# Fitting an antibody to a DsrE family protein

A phenylalanine sits between a glycine and a proline in a loop of our target, a bacterial DsrE family protein. Beside it, helices offer a nonpolar patch with polar and charged edges. Our binder is an antibody Fv modelled against this site.

Target sequence: MEEKQEKIVYFCTSGADNAEKASICFAMANAGMALDMDVKVALQGKAVQLAQKGFTDHVPATGGFPALKKLISDYIAQGGEIHVCKPCMEERNIADSDLIEGAQVTAGGTLNIMAAASDAQMVY

Starting design: VH: EVQLVQSGAEVKKPGSSVKVSCKASGYTFTGGPMHWVRQAPGQGLEWIGEISFRKGVTNYNQKFKDRATLTVDKSTSTAYMELSSLRSEDTAVYYCARQELLPFFYFQMVIWGQGTLVTVSS VL: DIQMTQSPSSVSASVGDRVTITCKASQGIDSSFAWYQQKPGKSPKLLIYAANNLASGVPSRFSDSGSGTDFTLTISSLQPEDFATYFCQQYYDTTYTFGGGTKVEIK

The predicted pose of the binder on its target:
Amino acid sequence: MEEKQEKIVYFCTSGADNAEKASICFAMANAGMALDMDVKVALQGKAVQLAQKGFTDHVPATGGFPALKKLISDYIAQGGEIHVCKPCMEERNIADSDLIEGAQVTAGGTLNIMAAASDAQMVY
Amino acid sequence: EVQLVQSGAEVKKPGSSVKVSCKASGYTFTGGPMHWVRQAPGQGLEWIGEISFRKGVTNYNQKFKDRATLTVDKSTSTAYMELSSLRSEDTAVYYCARQELLPFFYFQMVIWGQGTLVTVSS
Amino acid sequence: DIQMTQSPSSVSASVGDRVTITCKASQGIDSSFAWYQQKPGKSPKLLIYAANNLASGVPSRFSDSGSGTDFTLTISSLQPEDFATYFCQQYYDTTYTFGGGTKVEIK
């Protein structure tokens, strides 16, 4: 019998403006992956910058967490999904081609569908 | 609690391939990625690569990318490492190691298989 | 690749001695490094990760120090069961690399 897999969506809304919150978001997403959950990360607002190529190179580790670059690379290495809010990218002049590999552009309505289809949602 | 049991020692000729198995038992196999590490006789440790169990995402050491293939069979809780075009310098003990999430959200290789000696001789 | 240069390659010491092993990374790796112990004929065993976080069951006589590029492992009072080879490892990069190892021999 296939085991039912809990679905969880992490909404990350802080970027370099609050690196600790951004770190908590990805740390919890990594913990969800380690618990074999179906994990999705949604980046909104300033957090969309975290998926820009090279951006996290300049964000030092904070809050006792690994550096944000390491948290994100670990998440991707586990097969974690990163969904980046399209309107938030447009507001910041971020092109689809500016995103790191492993991140995908997602329309705002799709983020609501993701949340509604999940068992739990966490906002950071 | 979780154990990793590897397949037995193998003797291979240069130019051939070897496929080493690593069977997980105990708790869930579906946790963090499985890593493969080798150690030539009297030498240090060398990381070959990793494979995420759930989606099969692989990450290889570039040295091995053209010759190594990592796979997982979920139905048998078994990971495999295949190395092709074997040379004498590939003679080593090959380990599988399971990644676990440790305090402060660090991932590390915690549970190791017993090792599989692969000898490549002409 | 990030090179991990480990020294000495071997050390002979008596029970009760303080033993120090050093590791140098070819570039800064923050606290993304670990120490492993390997006894003859056995698999490596994680000792310390992310600067002074002892793995489960590791005795308090093991400690490390350093950050950036220069790291040390210290055994404050060597015990007979500490005869082993010790490896440092970086996990800062997507390609993990290990030091060459230090064999600790009991006189």

Binder residues are labelled HC (heavy chain) or LC (light chain), and all others are the target's. Numbering runs sequentially along each chain. Every structure and binding effect here is predicted by computer, and none has been measured. Each step applies swaps to the running best, initially the starting design.

## 1. HC Val57Glu and HC Phe104Leu

HC Val57, in CDR-H2, rests against target Gly79, while HC Phe104, in CDR-H3, grazes Gly64 and Pro66. The pair comes out far behind in the prediction, with no reliable binding pose. A carboxylate may suit the valine's close contact poorly, though either swap could be responsible.

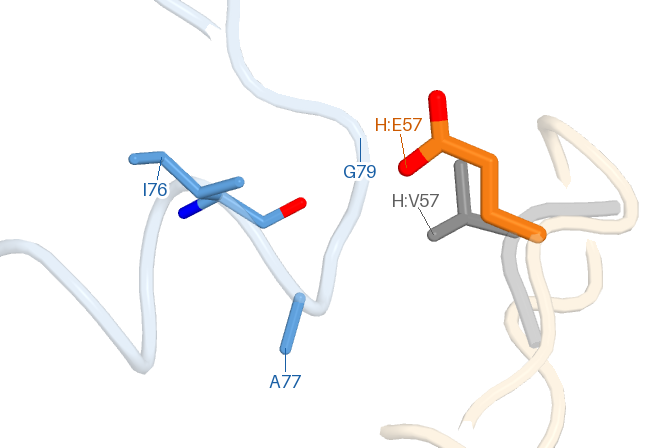
HC Val57Glu overlaid on the earlier pose, with the old side chain gray, the new one orange and target Ile76, Ala77 and Gly79 blue. Here and below, any dashes link polar atoms that lie close in one sampled model; only those that persist from model to model count as bonds in the text.

## 2. HC Ser52Asn and HC Lys55Phe

In CDR-H2, HC Ser52 lies against target Gln78. HC Lys55 touches Gly79, hydrogen-bonds to its backbone and forms a salt bridge with Glu81. In the prediction, this variant comes out behind. Its placement is uncertain, but phenylalanine can supply neither the lysine's charge nor its hydrogen bond, a plausible cost.

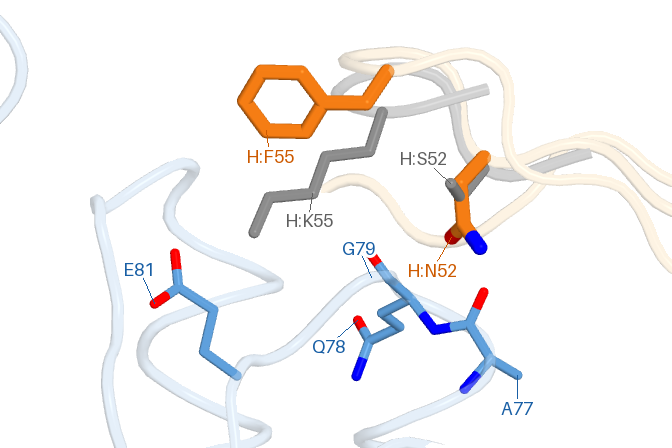
HC Ser52Asn and HC Lys55Phe overlaid on the earlier pose, near target Gln78, Gly79 and Glu81.

## 3. HC Arg54Ser and HC Phe107Ser

HC Arg54 hydrogen-bonds to target Gln5 and pairs with Asp36, while HC Phe107 lies across Asn30, Asp74 and Gln78. The serines come out behind, leaving no dependable model of the complex. They are probably too short to replace either the salt bridge or the ring's broad contact.

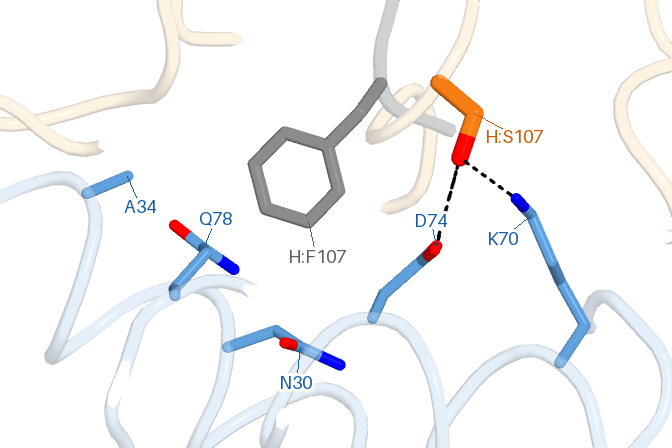
HC Phe107Ser among target Asn30, Ala34, Asp74 and Gln78.

## 4. HC Phe105Val and HC Tyr106Phe

HC Phe105 nestles against target Ala27, Met28 and Phe65, the loop phenylalanine. Its CDR-H3 neighbour HC Tyr106 leans on Pro66. Swapping both leaves the design far behind in the prediction. No clear pose emerges; valine may underfill the nonpolar patch, but this step cannot separate the swaps.

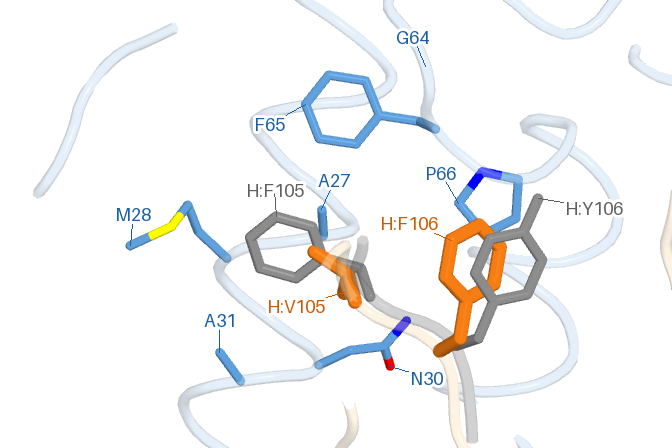
HC Phe105Val and HC Tyr106Phe overlaid on the earlier pose, beside target Ala27, Met28, Phe65 and Pro66.

## 5. HC Leu101Ser and HC Tyr106Asp

HC Leu101 covers target Ala31 and Ala34 on a helix, and HC Tyr106 covers Pro66. This version comes out far behind and cannot be placed reliably. Alanine and proline side chains offer no hydrogen bonds, so serine and aspartate would likely shed water there for little return.

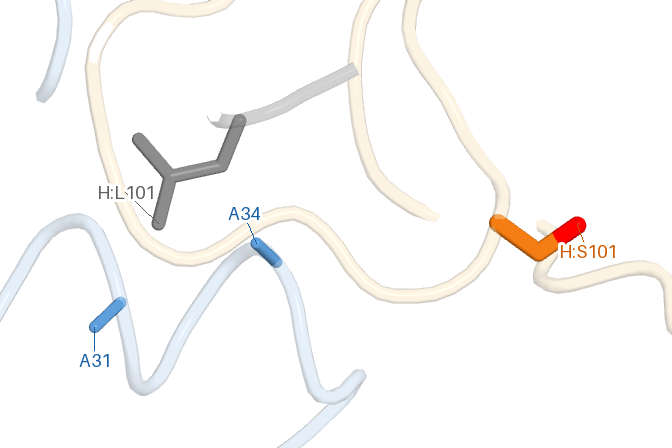
HC Leu101Ser overlaid on the earlier pose, facing target Ala31 and Ala34.

## 6. HC Thr30Arg and HC Phe105Val

HC Thr30, in CDR-H1, only brushes target Asp36, whereas HC Phe105 fills the space by Ala27, Met28 and Phe65. The prediction puts this pair far behind, without a trustworthy pose. Valine has now lost with different partners, which suggests, without proving, that the ring matters.

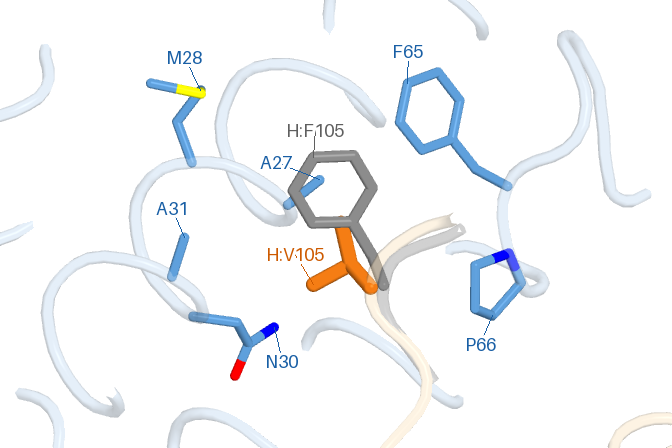
HC Phe105Val near target Ala27, Met28, Ala31 and Phe65.

## 7. HC Phe104Gly and HC Phe105Gly

HC Phe104 skims target Gly64 and Pro66, next to HC Phe105 on the nonpolar patch. With both rings removed, the design comes out far behind. Its pose is unresolved, but HC Phe105 has the firmer contacts to lose, making it the likelier cause.

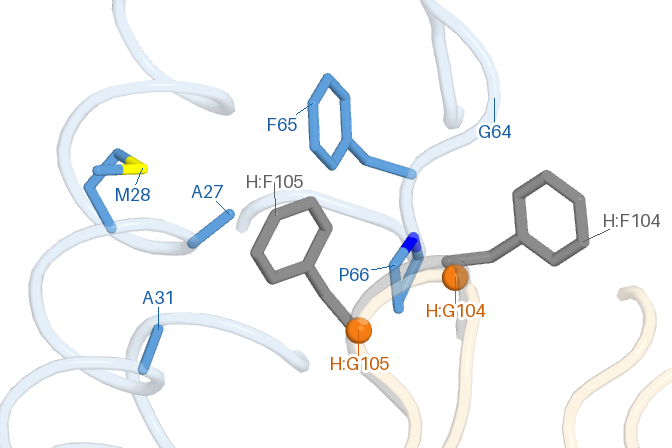
HC Phe104Gly and HC Phe105Gly beside target Met28, Gly64, Phe65 and Pro66.

## 8. HC Gly31Thr, HC Lys55Phe and HC Tyr106Phe

HC Gly31 just reaches target Ala34, HC Lys55 engages Gly79 and Glu81, and HC Tyr106 meets Pro66. Together the swaps come out far behind in the prediction, with no settled pose. Losing the lysine's polar contacts may hurt, and threonine could also crowd CDR-H1.

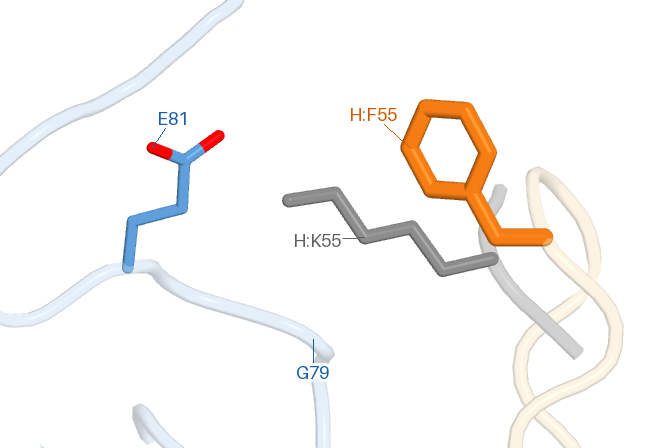
HC Lys55Phe overlaid on the earlier pose, by target Gly79 and Glu81.

## 9. HC Lys55Tyr and HC Tyr106Ala

HC Lys55 supplies the positive partner for target Glu81, and HC Tyr106 sets a ring against Pro66. Their replacements come out far behind. Although the model cannot place this variant reliably, chemistry suggests costs at both sites: tyrosine lacks the charge, and alanine offers proline little surface.

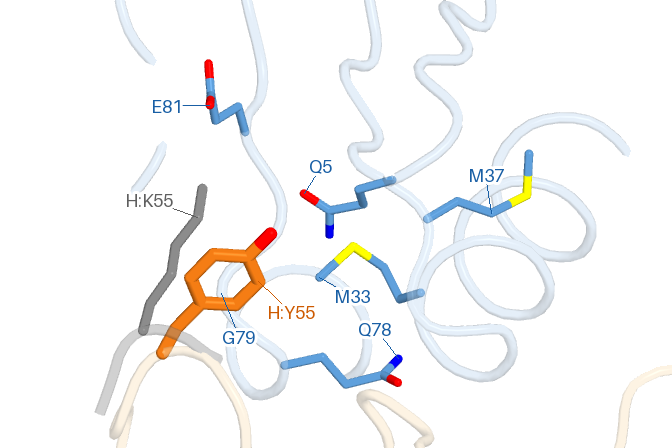
HC Lys55Tyr with target Met33, Gln78, Gly79 and Glu81.

## 10. HC Pro33Thr, HC Arg54Thr and HC Phe107Asp

HC Pro33 and HC Phe107 both press on target Gln78, the latter also on Asn30 and Asp74. HC Arg54 reaches Gln5 and Asp36. This trio lands far behind in the prediction, its pose uncertain. Removing a positive charge near Asp36 while adding a negative one near Asp74 probably suits this acidic surface badly.

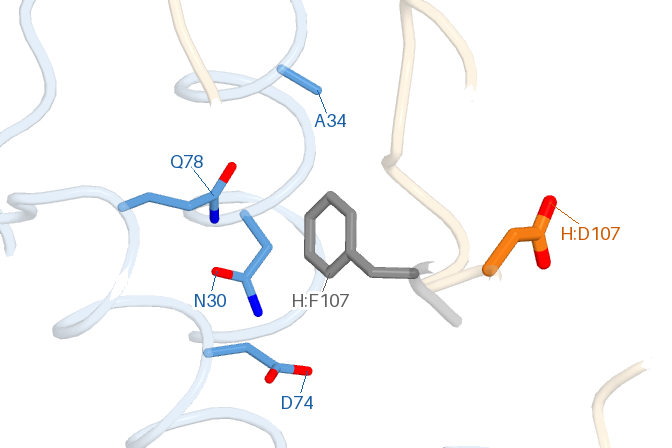
HC Phe107Asp overlaid on the earlier pose, among target Asn30, Asp74 and Gln78.

## 11. HC Arg54Tyr and LC Tyr91Ala

HC Arg54 bonds with target Gln5 and Asp36, while LC Tyr91, in CDR-L3, hydrogen-bonds to Lys70 through its own backbone. The variant comes out far behind, so the starting design remains the running best. There is no reliable pose to inspect. Alanine could in principle keep a backbone bond, which casts more suspicion on losing the arginine's salt bridge.

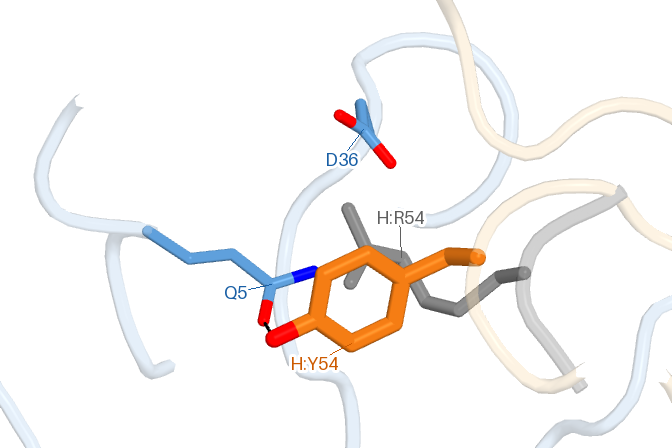
HC Arg54Tyr beside target Gln5 and Asp36.

## 12. HC Phe104Gly, HC Tyr106Phe and LC Asp30Tyr

HC Phe104 lightly touches target Gly64 and Pro66, HC Tyr106 rests on Pro66, and LC Asp30, in CDR-L1, has no consistent target contact. This combination comes out ahead in the prediction and becomes the running best.

LC Tyr30 now lies against Pro60, Ala61 and Ala67, small nonpolar residues suited to a flat ring. HC Phe106 contacts Phe65 as well as Pro66, HC Gly104 skims the loop, and HC Arg54 gains packing against Met33. Broader coverage of the loop may explain the gain, though no swap is isolated. Both HC swaps also appear in losing steps, where their partners now look more suspect.

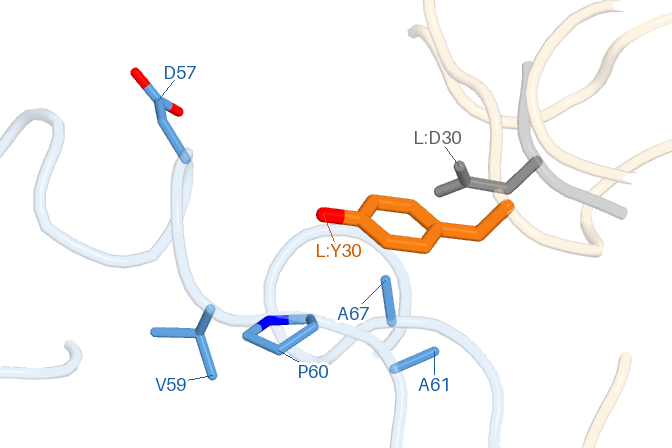
LC Asp30Tyr beside target Pro60, Ala61 and Ala67.

## 13. HC Ser52Asn and LC Ser31Asn

HC Ser52 sits against target Gln78, and LC Ser31 makes no lasting contact. The asparagines come out ahead, and both are carried forward.

HC Asn52 keeps the Gln78 contact and hydrogen-bonds to the backbone of Ala77, while LC Asn31 bonds to the backbone of Phe65. Asparagine's extra reach probably bridges gaps that serine cannot. This also hints that HC Lys55Phe is the liability in step 2.

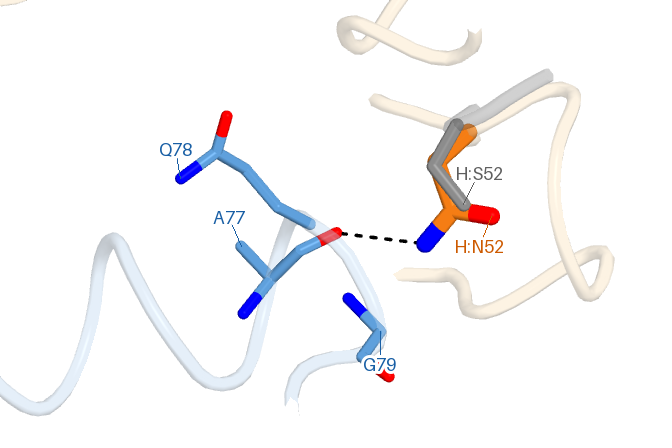
HC Ser52Asn next to target Ala77, Gln78 and Gly79.

## 14. LC Asn53Arg and LC Tyr91Asn

LC Asn53, in CDR-L2, has no regular partner on the target. LC Tyr91 by now rests against Lys70 as well as bonding to it. In the prediction the pair comes out ahead, joining the running best.

LC Arg53 hydrogen-bonds to the backbone of Gly64, and LC Asn91 preserves the Lys70 contacts without a ring. The long arginine's new link to the loop is a plausible source of the gain, although the swaps are only tested together.

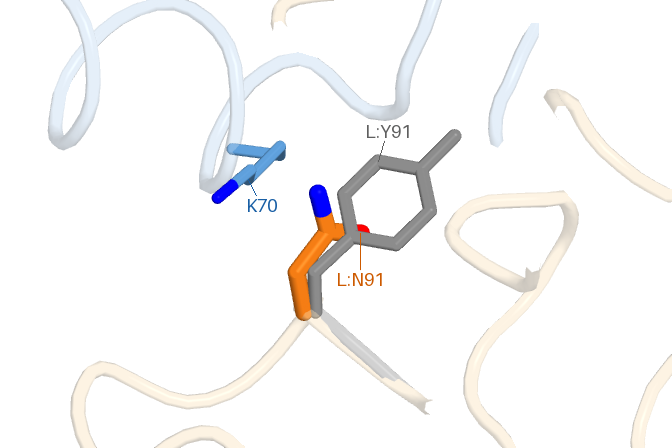
LC Tyr91Asn beside target Lys70.

## 15. HC Asn52Leu, HC Lys55Gln and HC Phe106Ile

HC Asn52 engages target Ala77 and Gln78, HC Lys55 holds Gly79 and Glu81, and HC Phe106 spans Phe65 and Pro66. The result comes out far behind the running best.

HC Leu52 still meets Gln78 but loses the Ala77 bond. HC Gln55 merely grazes Met33 and Gln78, and HC Ile106 retains only Pro66. Unchanged residues suffer too: HC Pro33 loses its packing on Gln78, and HC Arg54 its packing and hydrogen bond with Met33. The polar contacts of CDR-H2 may therefore help seat their neighbours.

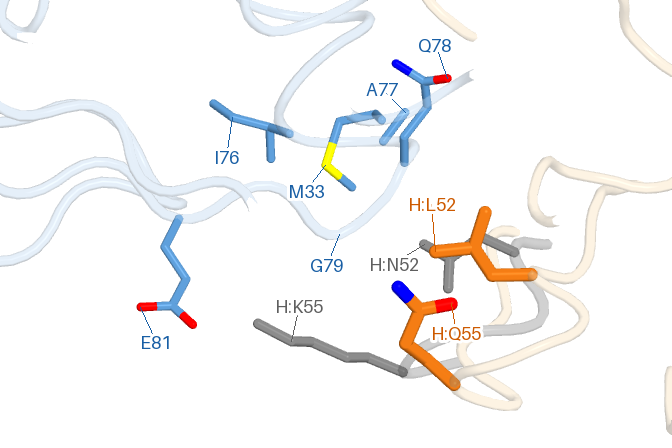
HC Asn52Leu and HC Lys55Gln with target Met33, Ala77, Gln78, Gly79 and Glu81.

## 16. HC Arg54Gly, HC Lys55Asn and LC Ser32Arg

HC Arg54 lies on target Met33, bonds to the Met33 and Gln78 backbones and pairs with Asp36. HC Lys55 engages Gly79 and Glu81, and LC Ser32 brushes Lys70. These swaps come out far behind in the prediction and are dropped. No convincing pose remains. Giving up the salt bridges is a likely cost, and the new arginine might also repel Lys70.

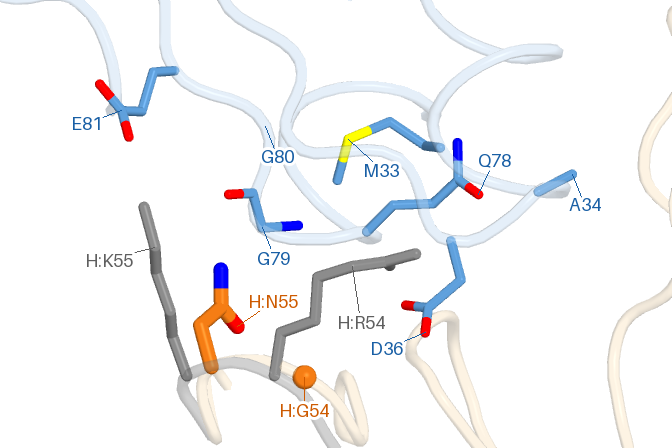
HC Arg54Gly and HC Lys55Asn overlaid on the earlier pose, near target Met33, Asp36, Gln78 and Glu81.

## What this target wants

The overall best is the design from step 14, far ahead of the start in the prediction and with a confidently modelled interface. It carries HC Ser52Asn, HC Phe104Gly, HC Tyr106Phe, LC Asp30Tyr, LC Ser31Asn, LC Asn53Arg and LC Tyr91Asn.

Final design: VH: EVQLVQSGAEVKKPGSSVKVSCKASGYTFTGGPMHWVRQAPGQGLEWIGEINFRKGVTNYNQKFKDRATLTVDKSTSTAYMELSSLRSEDTAVYYCARQELLPGFFFQMVIWGQGTLVTVSS VL: DIQMTQSPSSVSASVGDRVTITCKASQGIYNSFAWYQQKPGKSPKLLIYAANRLASGVPSRFSDSGSGTDFTLTISSLQPEDFATYFCQQNYDTTYTFGGGTKVEIK

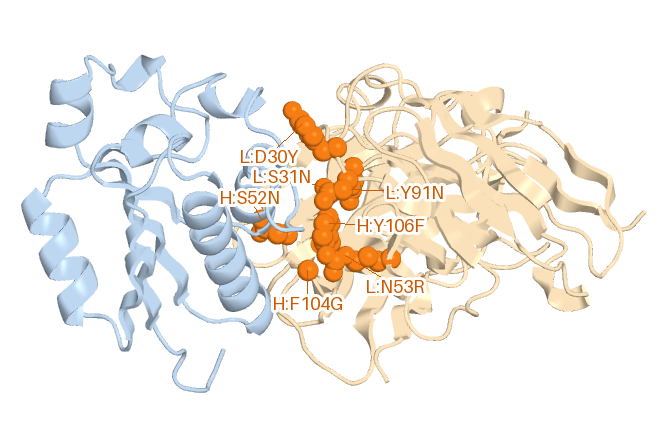
The final complex, with the target pale blue, the binder pale orange and side chains that differ from the start as orange spheres.

Because swaps always come in groups, each position's role is an inference. At the centre, the predictions favor large nonpolar side chains: HC Leu101 over target Ala31 and Ala34, HC Phe105 against Ala27, Met28, Ala31 and Phe65, HC Phe106 on Phe65 and Pro66, and HC Phe107 across Asn30, Ala34, Asp74 and Gln78.

Along the acidic edge, they favor long, positive side chains, with HC Arg54 facing Asp36 and HC Lys55 facing Glu81. Nearby, HC Asn52 bonds to the Ala77 backbone and joins HC Pro33 against Gln78.

Around the Phe65 loop, they favor a ring at LC Tyr30 and side chains that can bond to target backbone, LC Asn31 and LC Arg53. LC Asn91 and LC Tyr96 hydrogen-bond to Lys70. Rings appear dispensable at HC 104 and LC 91.

The predictions argue against shrinking the central nonpolar residues, putting acids among them, or removing the positive charges of CDR-H2. They favor keeping that core while adding contacts around its rim.